Side-chain changes in a nanobody designed against a PIN family protein

The target was a putative toxin-antitoxin system toxin component, PIN family, from the TACK group.

Target sequence: MKIVLDTNVLISALIKEGKPRNLLFEILRNHELVISREILEEVVIIANEPKIQKYVEQENIADFLRDLANSGSFVRIRSRFRAVKEDADDDAVLRTAIDGKASFIVSGDSHLLGMRRFRKVRIVTVAEMLRAFENNSI

Starting nanobody (VHH), numbered sequentially rather than by an antibody scheme: QVQLVESGGGLVRPGGSLRLSCAASGSISRFPLMGWYRQAPGKQRELVARITRDGRTNYADSVKGRFTISRDNAKNAVYLQMNSLKPEDTAVYYCNAISLESLIGSYWGQGTQVTVSS

Structure prediction before any mutation:
């Protein structure tokens, strides 16, 4: 399956063990993580905020980004639509999913989750995505 | 390879002002995050200020209200306006840039000395 993780799910996977990190590993091992330059750049920005830096060192951030870049499926965004006027980061996630032909977006963001679906892309929580993997043989 | 060159350092009395400049050899629009760090003798390098491509800023508590970071993508430069300087601000100031292409490490300038002394 082709899956996009929103920026906050990726940051959660970076900073601690838990369901977001387990989901990331499952996708990287058995599925396809769809990423874009725009998503990775937002991860760089958020990971370098003082409140996040108390959980991670610069070396951990660099290793994480390298792992995403080496193991993910890179898409160059070509879409220009605006679907979420209040949050440009949410539009980058949607554009990445559309241009990368993803089946799922995994998010904790209420704006994205409130949509439930965008065109043919389903928008789910971390828990919902993990449950979907358990119900399907991988 | 991108080179960063700092300028504008010098000797200034307490209460004075300096403006640091960081000139890049290439387009800085490719850097999602740029900033200034400083290192005093015998101390670790510490963050002073950061600025994103879209203008979001963060400051160390010790410089808030006195220092202002700005970014001019058209001139390929990042600036640090330093007002109300104190002897504790004496350090070598370094420009820093982070890009996805620099996953092995970030880009650093060679530094410019700032000395605040009577």
């Amino acid at each position: 399956m082709k899956i996009v993780l929103d920026t906050n799910v990726l940051i959660s996977a970076l900073i601690k063990e838990g369901k977001p990190r387990n989901l990331l590993f499952e996708i990287l091992r058995n599925h396809e993580l769809v990423i874009s330059r725009e998503i990775l750049e937002e991860v760089v920005i958020i990971a370098n905020e003082p409140k996040i830096q108390k959980y991670v060192e610069q070396e951990n951030i660099a290793d994480f980004l390298r792992d995403l870049a080496n193991s993910g499926s890179f898409v160059r965004i070509r879409s220009r639509f605006r679907a979420v006027k209040e949050d440009a980061d949410d539009d980058a996630v949607l554009r990445t999913a559309i241009d990368g032909k993803a089946s799922f977006i995994v998010s904790g963001d209420s704006h994205l989750l409130g949509m439930r679906r965008f065109r043919k892309v389903r928008i789910v929580t971390v828990a919902e995505m993990l449950r979907a993997f358990e119900n399907n043989s991988i | 390879q991108v080179q960063l060159v700092e300028s504008g350092g010098g000797l200034v009395r307490p209460g004075g002002s300096l403006r640091l400049s960081c000139a890049a050899s290439g387009s800085i629009s490719r850097f999602p995050l740029m900033g200034w760090y400083r290192q005093a003798p015998g101390k670790q390098r510490e963050l002073v200020a950061r600025i994103t491509r879209d203008g979001r800023t963060n400051y160390a508590d010790s410089v808030k209200g006195r220092f202002t970071i700005s970014r001019d993508n058209a001139k390929n430069a990042v600036y640090l306006q330093m007002n109300s300087l104190k002897p504790e601000d004496t350090a070598v100031y370094y420009c820093n840039a982070i890009s996805l292409e620099s996953l092995i490490g970030s880009y650093w300038g060679q530094g410019t000395q700032v000395t605040v002394s009577s």

All structures and shifts in binding described here were predicted by computation, and none was measured.

The first variant combined R53L in CDR2 with E101I and L103F in CDR3. In the starting design, which served as the reference, R53 and E101 formed salt bridges with target E41 and R37, respectively, while L103 lay against target R66 and hydrogen-bonded to it through the backbone. The variant was a poorer predicted binder and could not be placed reliably on the target. Putting hydrophobic side chains opposite charged partners may have been costly, but the changes could not be separated.

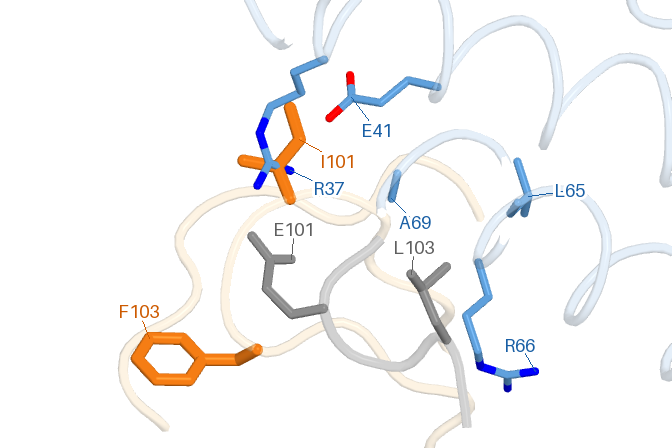
L103F and E101I overlaid on the reference pose near target R37, E41, L65, R66 and A69, with old side chains gray, new ones orange and target residues blue. Throughout, dashed lines are the polar contacts of just the one model drawn; the discussion ignores those that don't recur across predictions.

E101S altered only the acidic partner of target R37. It was predicted to be tolerated, leaving affinity about level, although the modelled pose was uncertain. The salt bridge was perhaps dispensable when a small polar residue stood in. The reference was unchanged.

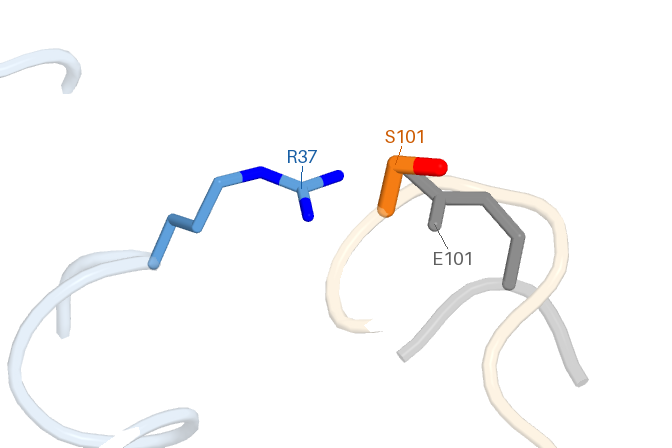
E101S overlaid on the reference pose beside target R37.

L103M replaced the leucine resting on target R66. Predicted affinity rose, and this variant became the reference. M103 lacked the backbone hydrogen bond but touched target A62 and L65 as well as R66. The longer, unbranched side chain probably spread more easily over this nonpolar patch of helix.

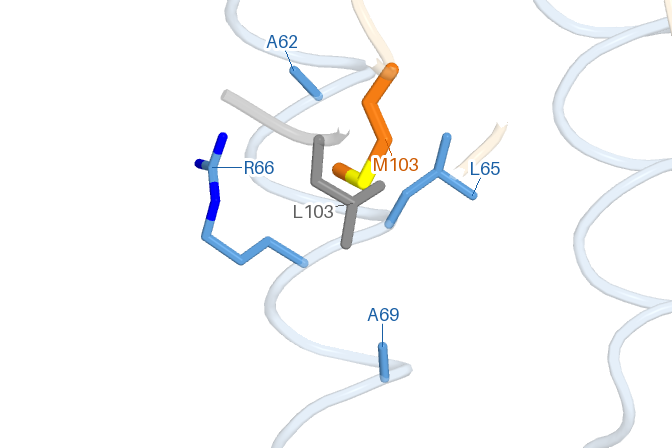
L103M with target A62, L65, R66 and A69.

R53K was paired with S102R. R53 had bridged to target E41, whereas S102 in CDR3 had no persistent partner. The pair was predicted to be very damaging and was dropped. No dependable pose emerged, so contacts could not show whether the shorter basic residue, the added arginine or their combination was responsible.

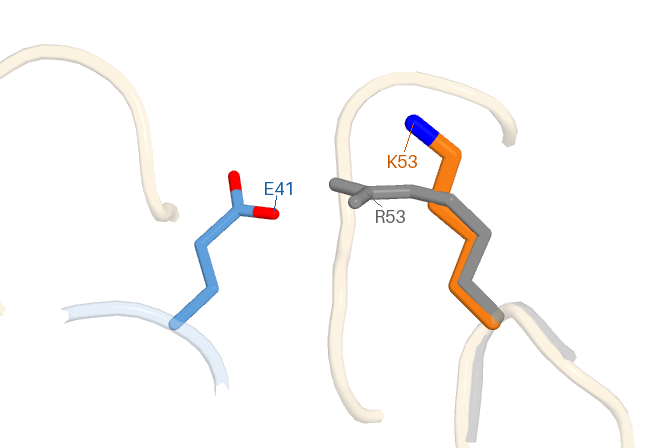
R53K overlaid on the reference pose beside target E41.

Another variant joined R53K to I98V and G105E, both in CDR3. Besides the R53 bridge to target E41, the old residues offered little: I98 grazed target V44 and N48, and G105 made no lasting contact. This was a better predicted binder, and all three changes entered the reference. K53 kept the bridge despite lying near the like charge of target R37, V98 still only grazed the surface, and E105 found no partner. Lysine could evidently serve at position 53, but the contacts did not explain the gain.

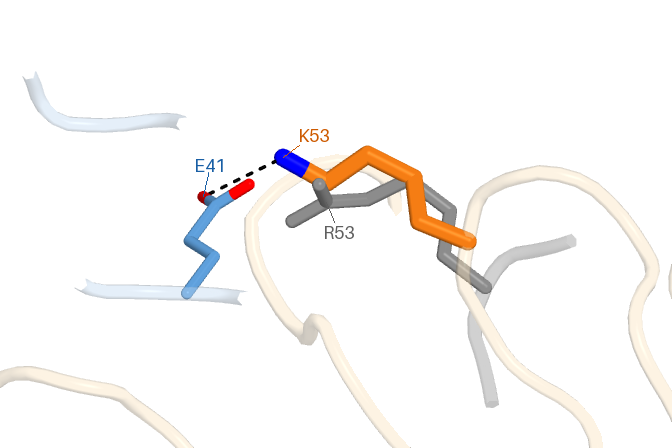
R53K with target E41.

S102R was then made alone, at a position still without a stable target contact. It was predicted to be harmful and was not kept. R102 gained no partner, but its neighbors rearranged: binder L100 picked up target E41 and V44, and binder I104 reached target I61, while binder M103 left target A62 and L65. In this loop, the arginine may have acted indirectly by displacing the methionine.

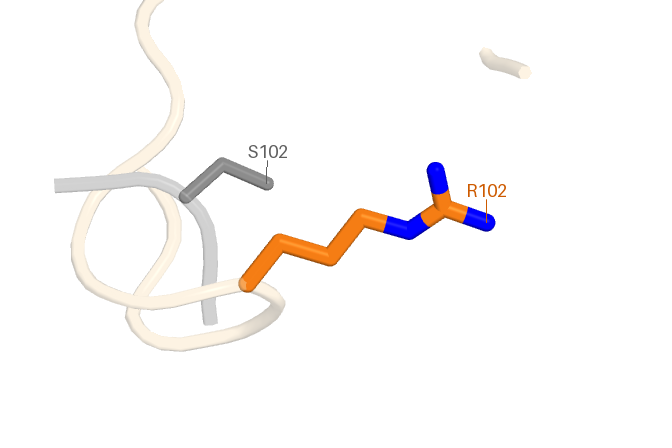
S102R, with the earlier binder overlaid on the new pose and no target residue near enough to draw.

T52F and R56L changed two CDR2 residues, the threonine lying against target I45 and the arginine paired with target E42. Predicted affinity fell sharply, and the reference stood. The model found no convincing pose. Phenylalanine may have been too large for the space beside I45, and leucine could not balance the charge of E42; either could have contributed.

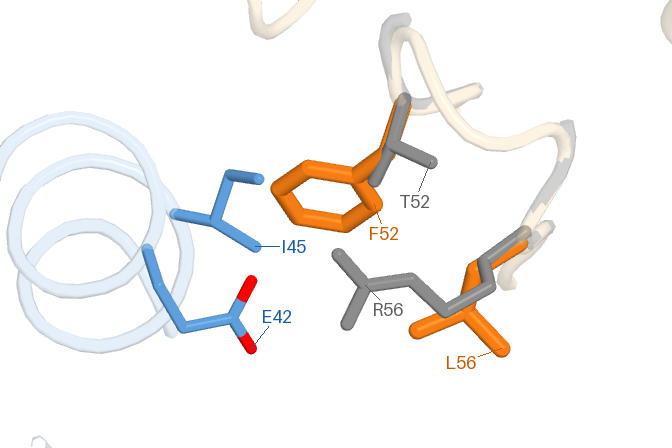
T52F and R56L overlaid on the reference pose near target E42 and I45.

E101R reversed the charge of the residue bridging to target R37. The change was predicted to be strongly damaging and was discarded. The pose was unreliable, but repulsion between facing arginines was a plausible cause.

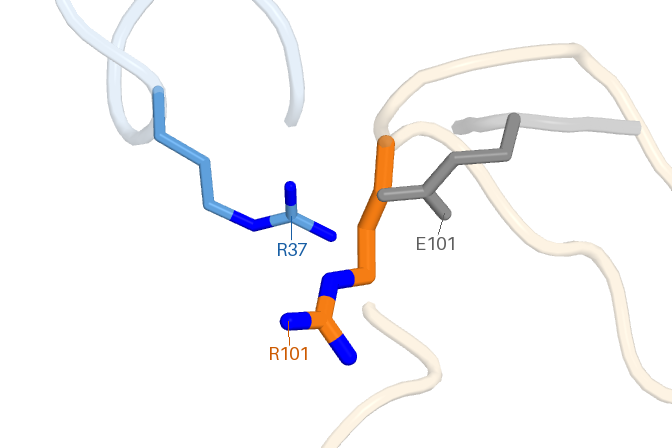
E101R overlaid on the reference pose beside target R37.

E101L put a neutral, hydrophobic side chain in place of the same partner of target R37. It gave a much poorer predicted binder, again without a trustworthy pose, and was set aside. Repulsion could not account for this result. Since serine had been tolerated, albeit in an earlier reference, the position seemed to accept acidic or small polar residues better than bulky hydrophobic or basic ones.

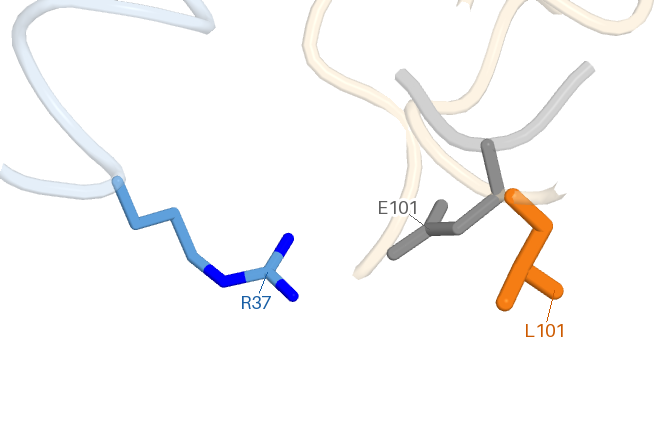
E101L with target R37.

S102R was next combined with S106G. Neither CDR3 serine had a steady hold on the target. The combination was predicted to be advantageous and became the reference. The new residues made no stable contacts either, but binder M103 gained a backbone hydrogen bond with target N48, binder L100 met target E41, and binder I104 met target Q58. Meanwhile, M103 left target A62, and the bridge from binder E101 to target R37 disappeared. Because S102R alone had been unfavorable in the same background, the glycine probably mattered, perhaps by freeing the loop to settle differently. Whether it needed the arginine was not tested.

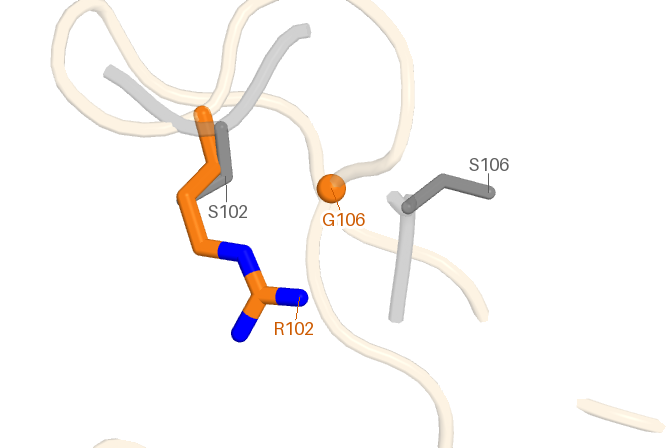
S102R and S106G, with no target residue near enough to draw.

N58D in CDR2 accompanied V98H in CDR3. Binder N58 had no regular partner, and V98 only brushed target V44 and N48. The changes were predicted to be helpful, and both were carried forward. D58 made no steady contact, whereas H98 rested against target N48. Binder R50 left N48 and moved its hydrogen bond to the backbone of target I45, and framework residue L47 came against target P50. A larger, polar ring may have suited the N48 amide better than valine did, although its effect was not isolated from that of D58.

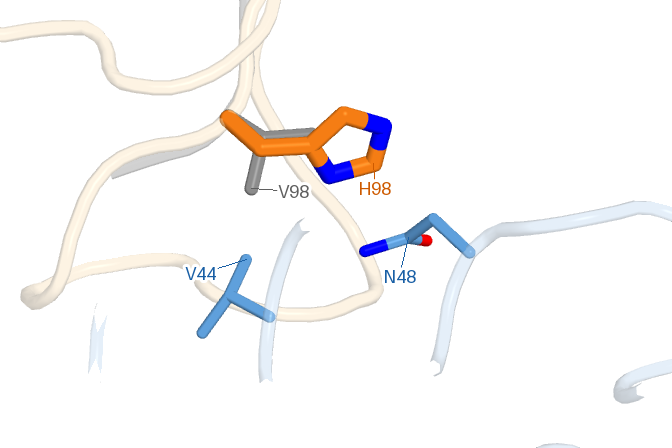
V98H with target V44 and N48.

R56K and I104N were introduced together. R56 had paired with target E42, and I104 had covered target Q58, I61, A62 and L65. Predicted affinity dropped steeply, so neither was retained. K56 bridged to target D89 instead of E42, N104 kept only Q58 and A62, and binder L33 lost target N48. A polar amide was probably a poor match for the hydrophobic I61 and L65, and the switched salt bridge may have added to the loss.

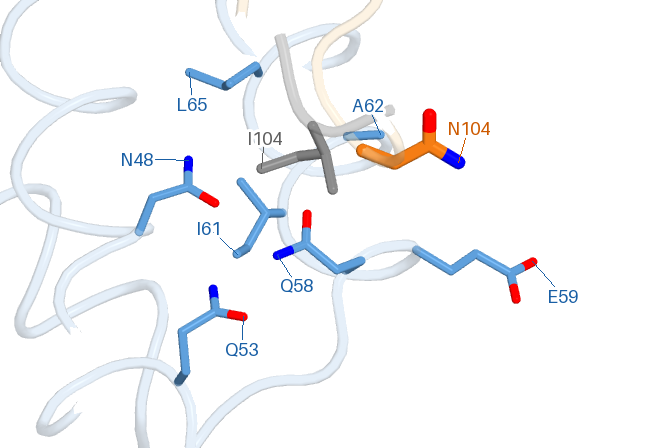
I104N with nearby target residues, including Q58, I61, A62 and L65.

P32G in CDR1 was combined with K53R and R56K. P32 had sat against target E41 and I45, while K53 and R56 bridged to target E41 and E42. The set was predicted to be very harmful, and the reference remained. With no reliable pose, the cause was uncertain. Glycine would remove proline's rigidity and contact surface, and R56K had now appeared in two unfavorable variants, though never alone. Arginine at position 53 had been compatible with earlier references.

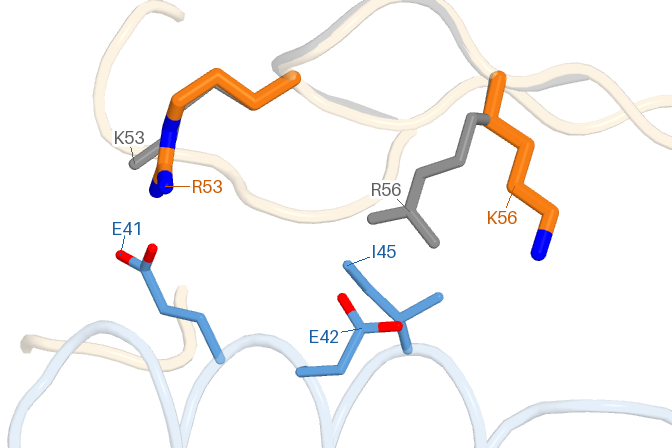
R56K and K53R overlaid on the reference pose near target E41, E42 and I45.

P32A, M103S and I104L altered three nonpolar residues. P32 had touched target E41 and I45; M103 had touched target V44 and L65, with a backbone hydrogen bond to N48; and I104 had spanned target Q58, I61, A62 and L65. The result was a poorer predicted binder and was not adopted. A32 lost I45, and both S103 and L104 lost L65, while their other contacts persisted. Binder L33 and L47 also parted from target N48 and P50, respectively. The bridge from binder E101 to target R37 returned, but apparently could not make up for the thinner nonpolar packing.

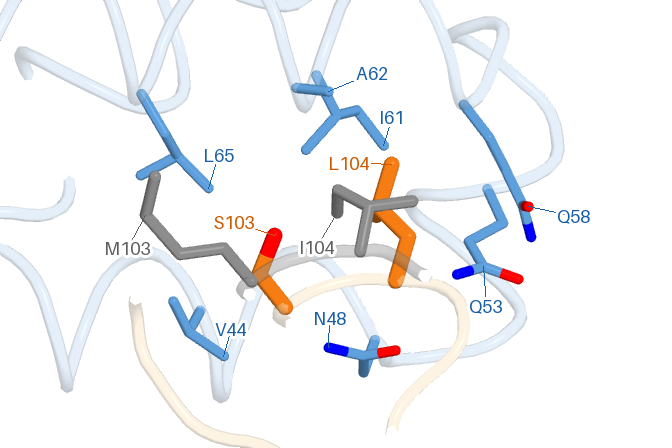
I104L and M103S with nearby target residues, including V44, N48, I61 and L65.

K53Y, L100E and I104R replaced the lysine paired with target E41, the leucine against target R37, L40 and E41, and the isoleucine over target Q58, I61, A62 and L65. They were predicted to be severely damaging and were rejected. No credible pose was obtained. Tyrosine could not form the salt bridge, glutamate would bring like charge toward E41, and arginine would put charge on a hydrophobic patch, so any of them might have contributed.

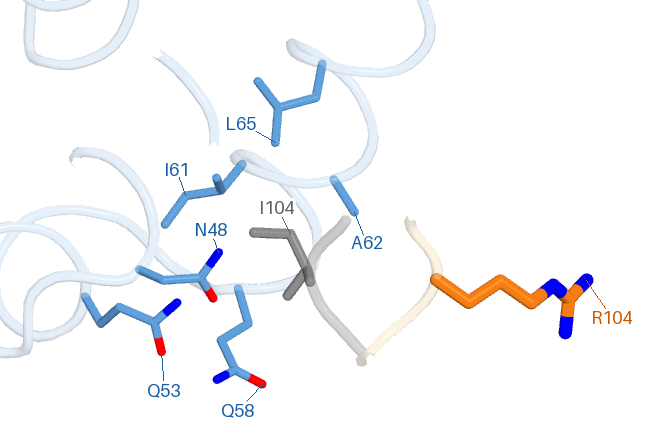
I104R overlaid on the reference pose near target residues including Q58, I61, A62 and L65.

The best design overall was the reference established by N58D and V98H. It differed from the start by R53K, N58D, I98H, S102R, L103M, G105E and S106G, and was a far better predicted binder, with a confidently modelled interface.

Final sequence: QVQLVESGGGLVRPGGSLRLSCAASGSISRFPLMGWYRQAPGKQRELVARITKDGRTDYADSVKGRFTISRDNAKNAVYLQMNSLKPEDTAVYYCNAHSLERMIEGYWGQGTQVTVSS

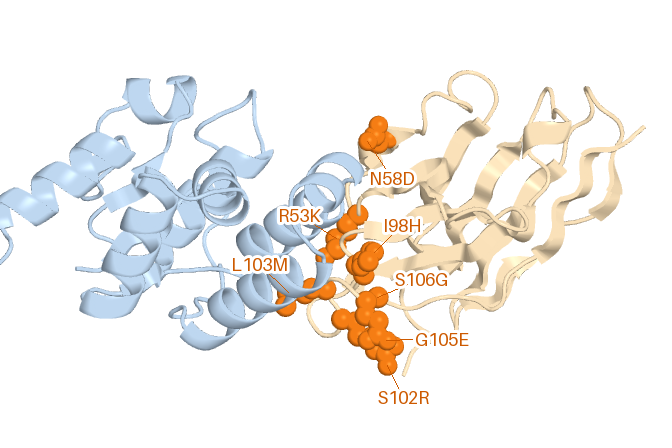
The final complex, with the target pale blue, the binder pale orange and side chains that differ from the start as orange spheres.

Overall, the predictions favored nonpolar coverage of the target's helices, flanked by complementary charge. In CDR3, this meant L100 against target R37, L40 and E41, M103 against target V44 and L65, and I104 across target Q58, I61, A62 and L65. Binder P32, L33, R50 and T52 surrounded target I45, binder L33 and H98 met target N48, and binder L47 met target P50. The acidic target residues E41 and E42 were best matched by lysine or arginine at binder position 53 and arginine at 56. Glycine at binder position 106 appeared useful despite making no steady contact, whereas the salt bridge to target R37 was optional. The predictions disfavored arginine or leucine at binder position 101, and S102R without S106G. On the weaker evidence of combined changes, they also argued against shrinking binder P32 or M103, enlarging T52, replacing R56, removing the charge at 53, or placing polar or charged side chains at 100 and 104.